Client: The target is the bacterial putative septation protein SpoVG: MEVTEVRVFTVEEEKLKAYVTIIFDDCFVIRDLKVINGKTGLFVAMPSRKRKDGRFKDLAHPLDNETRKRIEDKVIEEYNKEILRKEVHNVKTDR

The starting nanobody is: EVQLVESGGGLVQPGGSLRLSCAASGFTFGGSLTIGWVRRAPGKGEELVAYDFINLGQTWYADSVKGRFTISADISKNTAYLQMNSLRVEDTAVYYCARVGSISPSDVGRRYWGQGTLVTVSS

Structure prediction before any mutation:
Amino acid sequence: MEVTEVRVFTVEEEKLKAYVTIIFDDCFVIRDLKVINGKTGLFVAMPSRKRKDGRFKDLAHPLDNETRKRIEDKVIEEYNKEILRKEVHNVKTDR
Amino acid sequence: EVQLVESGGGLVQPGGSLRLSCAASGFTFGGSLTIGWVRRAPGKGEELVAYDFINLGQTWYADSVKGRFTISADISKNTAYLQMNSLRVEDTAVYYCARVGSISPSDVGRRYWGQGTLVTVSS
């Protein structure tokens, strides 16, 4: 199962940096992943739903660390590309 | 303090070659950093030319330069390069080296770039 497309929609917030959609093998889509600015760096949060007890549960997630890292790396690469592309047009002073 | 200093620009004839350098200080290449080259041509907007996503060693090129330009990095010298071959008049632009990626939480989502280096391709 291979990541075949990553779509990143950046946002101007301190912790939530982007919403992400991933397409696997050109035939399966997962929406609502997020790029989060954590204390130790960027990480990718899986789509989740708030439970009745107030906790969040992932709706989709990798089953092993190698797969999680591969997905995260692809998402961060695309996020960096979007930042390179968008900041070229615009306003470094509007943060 | 993060700094990027570009060099290697100049006047070259069509079909010629140049190698641009981007010396970095205040951070080291590695991790989830992306180093890229952006150009601004007279009368045109800015164009992302190439990047290197250091963690994966993954490179990308705009269609306008694919096959002619090569991005690379020398980690030991903390320097990135853009080798430009088969130059055309439309490659005339100021070329900026840019970095994206986090050194600290306050740097997330920020792009750092240098002052640029002028490349002129003319007969």

Consultant: All structures and binding outcomes here are computer predictions, not measurements.

Client: The first trial makes F53R and R111S in the binder, numbered sequentially along its chain. F53 in CDR2 lies against target D73, I76 and E77, while R111 in CDR3 hydrogen-bonds to the backbone of target L84 and E87. What happens?

Consultant: The variant is predicted to bind more weakly, so the start remains the parent. No reliable pose emerges. Losing either the ring's packing or the arginine's hydrogen bonds could be responsible.

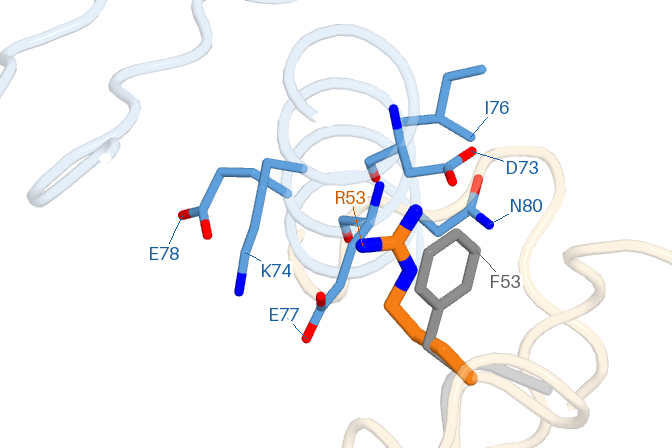
F53R laid onto the parent's pose, with the old side chain gray, the new one orange and target residues, including D73, I76 and E77, blue. Each close-up shows one of several predicted models, with close polar atoms joined by dashes; a bond that most other predictions lack is treated as absent in the text.

Client: What about F53V at that same helical patch, with R110K? R110 in CDR3 sits near the like-charged target R95.

Consultant: The pair is strongly disfavored by the calculation, and its placement is uncertain. Lysine keeps the positive charge, so I suspect valine's shorter reach, though the mutations are not separated.

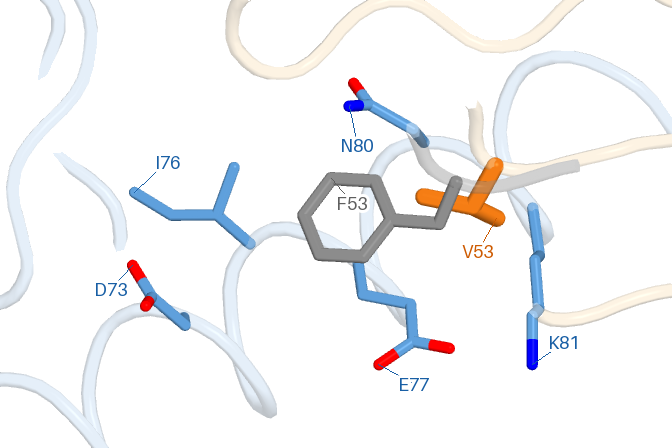
F53V beside target D73, I76 and E77.

Client: Next come S32F and L33H in CDR1. The S32 backbone hydrogen-bonds to target N80, which L33 only grazes.

Consultant: They are predicted to impair binding severely. Without a dependable pose, contacts cannot explain why. Either new ring might distort the loop beside target N80.

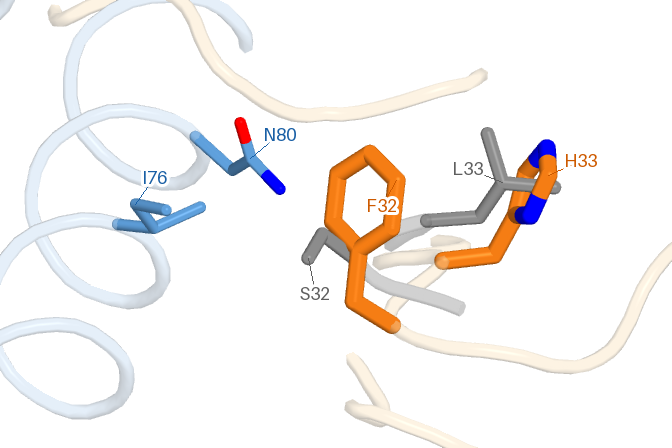
S32F and L33H laid onto the parent's pose, near target I76 and N80.

Client: And L56T alone? This CDR2 leucine rests against target D73.

Consultant: It is predicted to bind more tightly and becomes the parent. Threonine still touches D73, and a smaller, polar side chain probably suits that charged neighbor better than a greasy one.

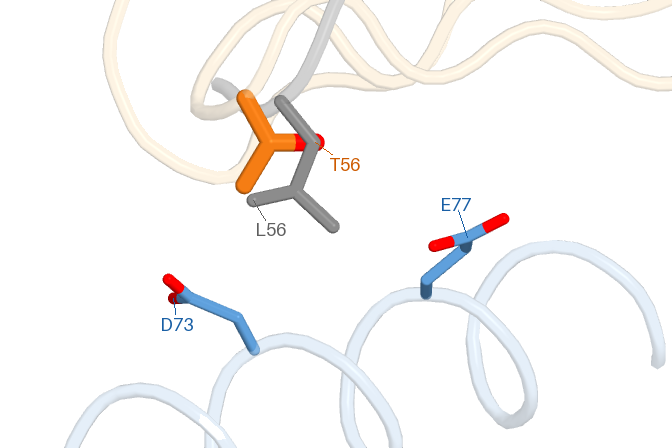
L56T beside target D73 and E77.

Client: How does V108R fare? V108 in CDR3 nestles against target K17, N37 and L42.

Consultant: It is predicted to be tolerated, with little change, and is not kept. Arginine hydrogen-bonds to target N37 and the G38 backbone and touches G41 and L42. These gains may merely offset the lost K17 contact and the cost of ordering a flexible side chain.

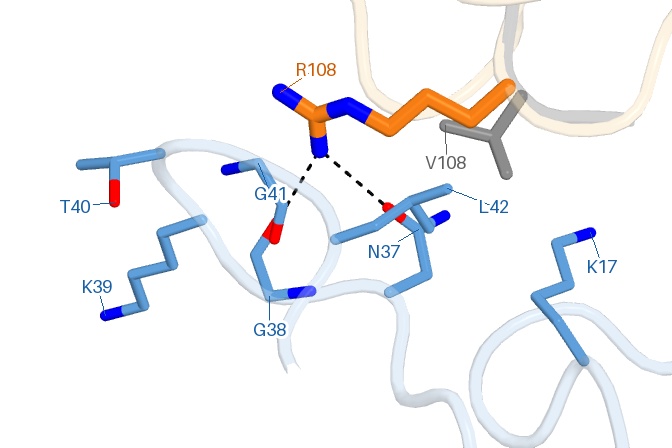
V108R among target K17, N37, G38 and L42.

Client: Now S32R with Q58S. S32 has its backbone bond to target N80, and Q58 in CDR2 leans on target E77.

Consultant: The pair is favored by the calculation, and both carry forward. R32 keeps the backbone bond, lies along target I76 and forms salt bridges with E72 and D73. Binder S58 hydrogen-bonds to target E77. Complementing this acidic stretch of helix plausibly helps, but neither mutation can take sole credit.

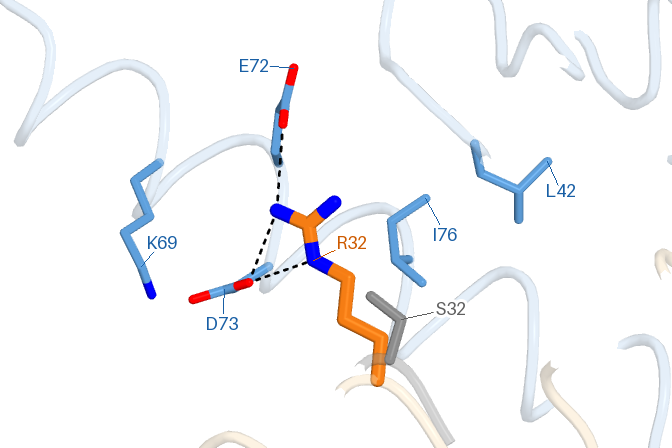
S32R near target E72, D73 and I76.

Client: What of Y51F with Y112F? Y51 in CDR2 hydrogen-bonds to target E77 and touches K81 and L84. Binder Y112 has no consistent target contact.

Consultant: This is far inferior by the score, with no trustworthy pose. Each mutation removes only a hydroxyl. The one bonding to E77 seems the costlier loss, although Y112 could matter to the binder's own shape.

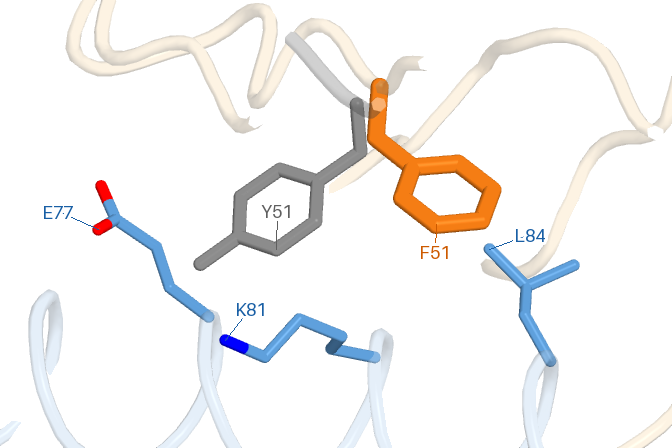
Y51F beside target E77, K81 and L84.

Client: Another trial combines F53V with P105V. F53 covers target D73, I76 and E77, and the backbone of P105 in CDR3 hydrogen-bonds to target N37.

Consultant: The combination is predicted to be highly damaging, and its contacts are unresolved. Replacing proline may loosen the loop, but F53V has now appeared in two strongly disfavored pairs, casting suspicion on the missing ring.

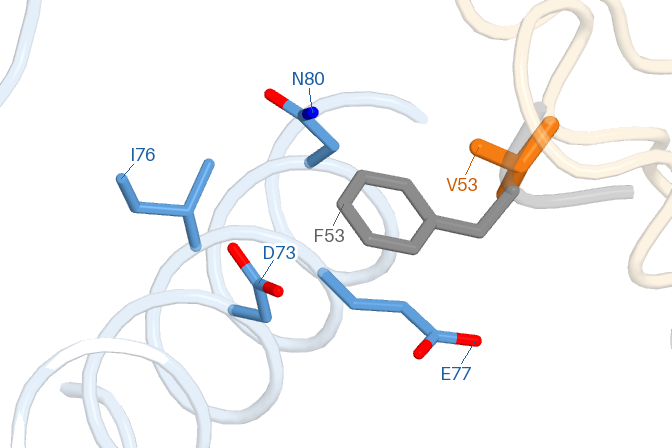
F53V near target D73, I76, E77 and N80.

Client: Then F53H alone, placing a different ring against those helix residues?

Consultant: It is predicted to bind much more weakly, and no convincing pose results. Here position 53 is isolated. Histidine is smaller and more polar, so it probably covers target I76 and the neighboring side-chain carbons less well.

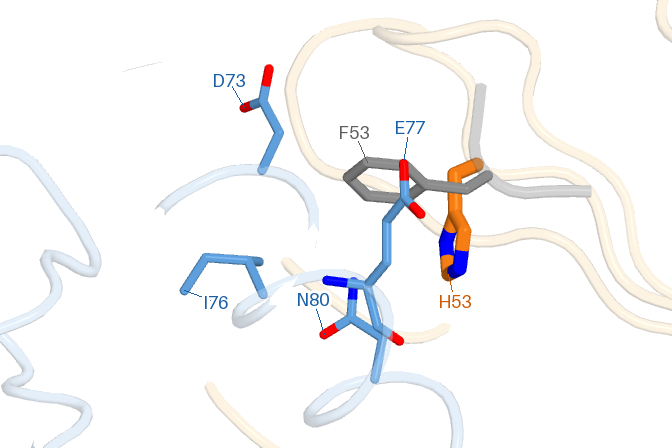
F53H beside target D73, I76 and E77.

Client: How about R32K? The parent's arginine pairs with target E72 and D73 and also contacts I76 and N80.

Consultant: Predicted binding is essentially unchanged, and arginine stays. Lysine keeps the E72 salt bridge, the I76 packing and the backbone bond to N80, suggesting that the bridge to D73 is dispensable.

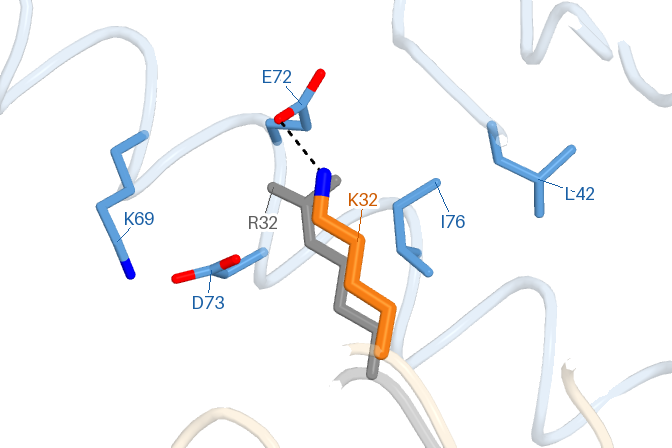
R32K near target E72, D73 and I76.

Client: And F53L, exchanging the ring on target D73, I76 and E77 for a branched hydrocarbon?

Consultant: The calculation strongly disfavors it and cannot place the binder reliably. Hydrophobicity alone appears insufficient, and the patch may need phenylalanine's broad, flat face.

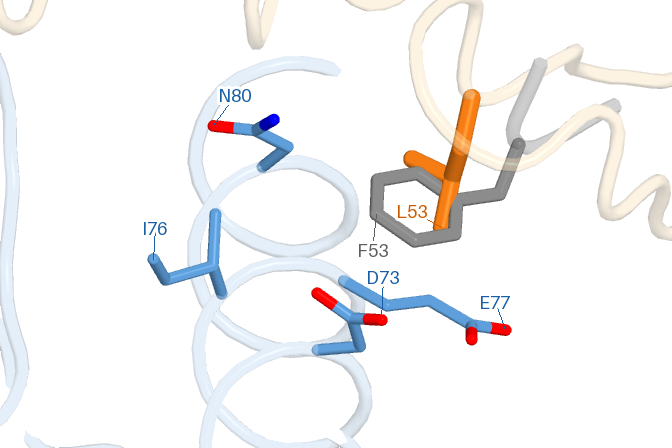
F53L beside target D73, I76 and E77.

Client: Next are N55S and R111V. In the parent, N55 in CDR2 hydrogen-bonds to target D73, while R111 touches target L84 and bonds to its backbone.

Consultant: Together they are predicted to improve binding, giving a new parent. S55 only brushes target K69 and D73, while V111 sits against target L84 and E87. In the binder's framework, V38 meets target V88, E46 forms a salt bridge with target R95, and Y96 also touches R95, though W113 leaves target K92. A compact valine may let the framework settle closer, outweighing the lost hydrogen bonds, but N55S could contribute too.

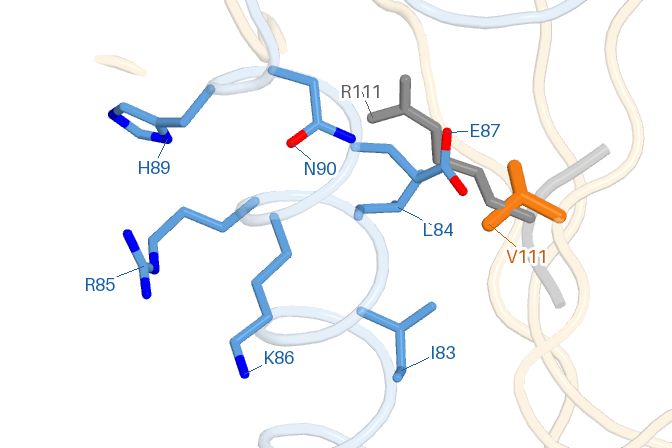
R111V near target I83, L84 and E87.

Client: What about T34V with V100Q? T34 in CDR1 hydrogen-bonds to target N80, and V100 in CDR3 fits against target N80, I83 and L84.

Consultant: Binding is predicted to be much weaker, with no settled pose. Valine lacks threonine's bonding hydroxyl, and glutamine brings a longer, polar group to a largely hydrophobic spot. Either could explain it.

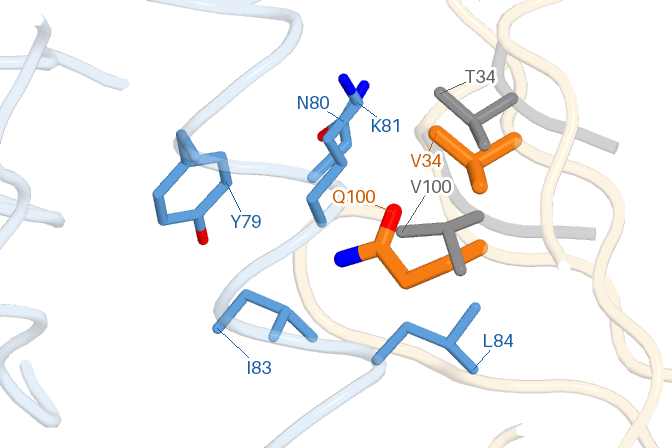
V100Q and T34V beside target N80, I83 and L84.

Client: And S58R, where the serine hydrogen-bonds to target E77?

Consultant: That is inferior to the parent by the score. Arginine forms a salt bridge with E77 but also approaches the positive target K74, and binder Y96 loses contact with target R95. Repulsion and added bulk may cost more than the bridge returns.

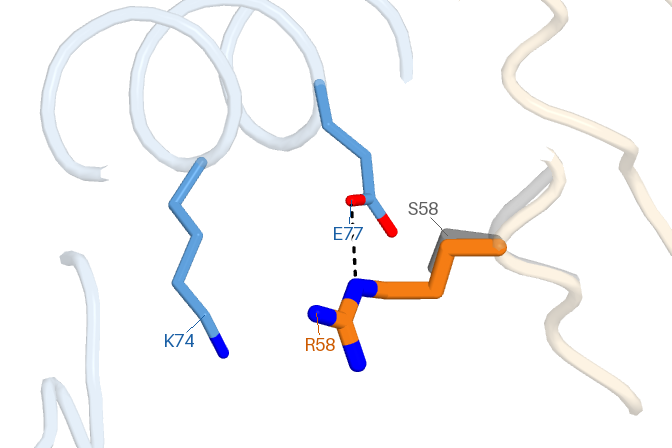
S58R with target K74 and E77.

Client: Now F53M and G101Y. F53 lies on target D73, I76 and E77, while G101 in CDR3 scarcely reaches target N80.

Consultant: They are predicted to be very damaging, leaving no credible pose. Flexible methionine may be a poor substitute for a rigid ring, and tyrosine may not fit where glycine does.

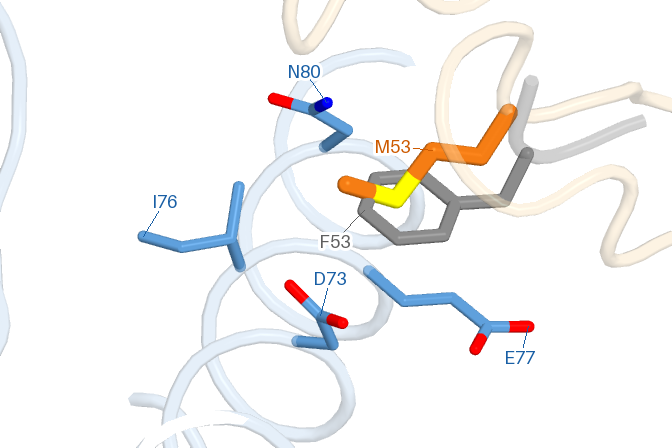
F53M near target D73, I76 and E77.

Client: What happens with V108L and V111Y? V108 contacts target K17, N37 and L42, and V111 contacts target L84 and E87.

Consultant: The pair is heavily disfavored by the calculation. Y111 still touches L84 and E87, but L108 only skims N37. Binder P105 loses its bond to N37, and binder E46 and Y96 part from target R95, although W113 gains target V91. Leucine's branching or tyrosine's bulk may displace CDR3. Length alone at 108 is an unlikely cause, since arginine is tolerated there.

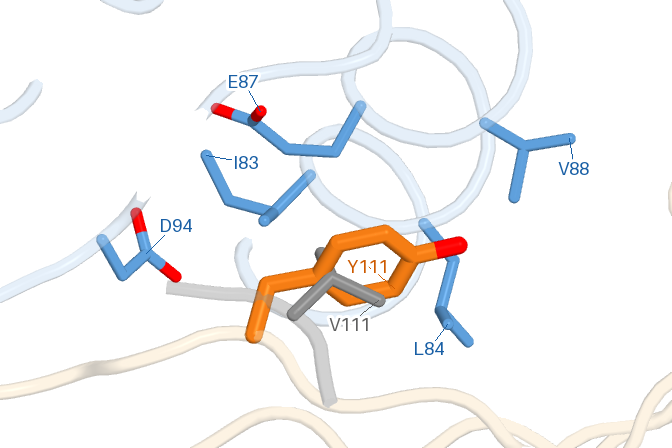
V111Y beside target L84, E87 and V88.

Client: And G109S? This CDR3 glycine makes only glancing contact with target Y79 and I83.

Consultant: It is about level with the parent by the score and is not adopted. Serine hydrogen-bonds to Y79, but binder E46 and Y96 lose target R95, and binder V108 loses target K17. The gain and losses plausibly cancel.

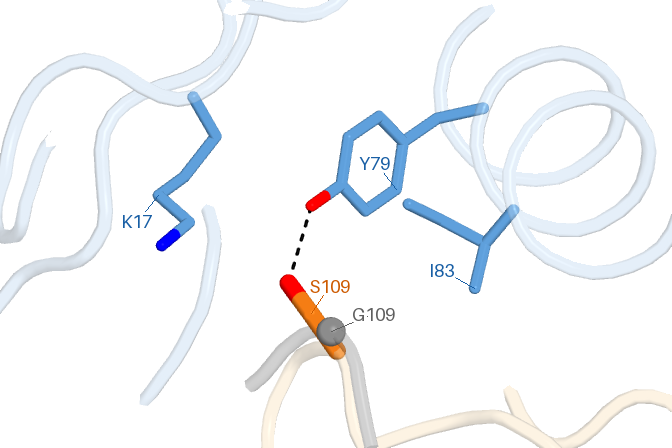
G109S near target K17, Y79 and I83.

Client: Which design comes out best overall?

Consultant: The one carrying S32R, N55S, L56T, Q58S and R111V, which is predicted to bind far more tightly than the start: EVQLVESGGGLVQPGGSLRLSCAASGFTFGGRLTIGWVRRAPGKGEELVAYDFISTGSTWYADSVKGRFTISADISKNTAYLQMNSLRVEDTAVYYCARVGSISPSDVGRVYWGQGTLVTVSS

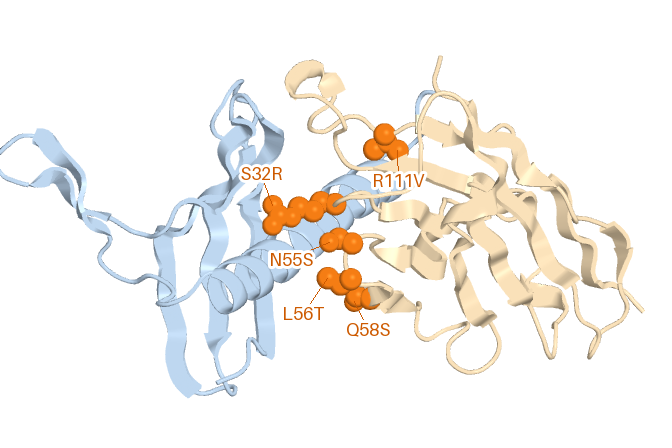
The whole final complex, with the target pale blue, the binder pale orange and side chains that differ from the start as orange spheres.

Client: So what does this target want from a binder?

Consultant: The predictions favor close coverage of its helical surface from E72 to V88. The clearest preference is for phenylalanine at binder position 53, against target D73, I76 and E77. Around it, they favor arginine or lysine at 32 to reach target E72, and small hydroxyl-bearing residues at 56 and 58 beside target D73 and E77.

They also support keeping the hydrogen bonds from binder Y51 to target E77 and from binder T34 to target N80, plus compact valines at 100 and 111 against target L84, though that evidence comes from paired mutations. At the edges, the best design holds target N37 through binder P105 and V108, and target V88 and R95 through its framework.

The predictions argue against replacing F53, removing those bonding hydroxyls, placing arginine at 58 near target K74, or enlarging 108 and 111 together. An extra hydrogen bond or salt bridge need not improve predicted binding when existing contacts are lost along the way.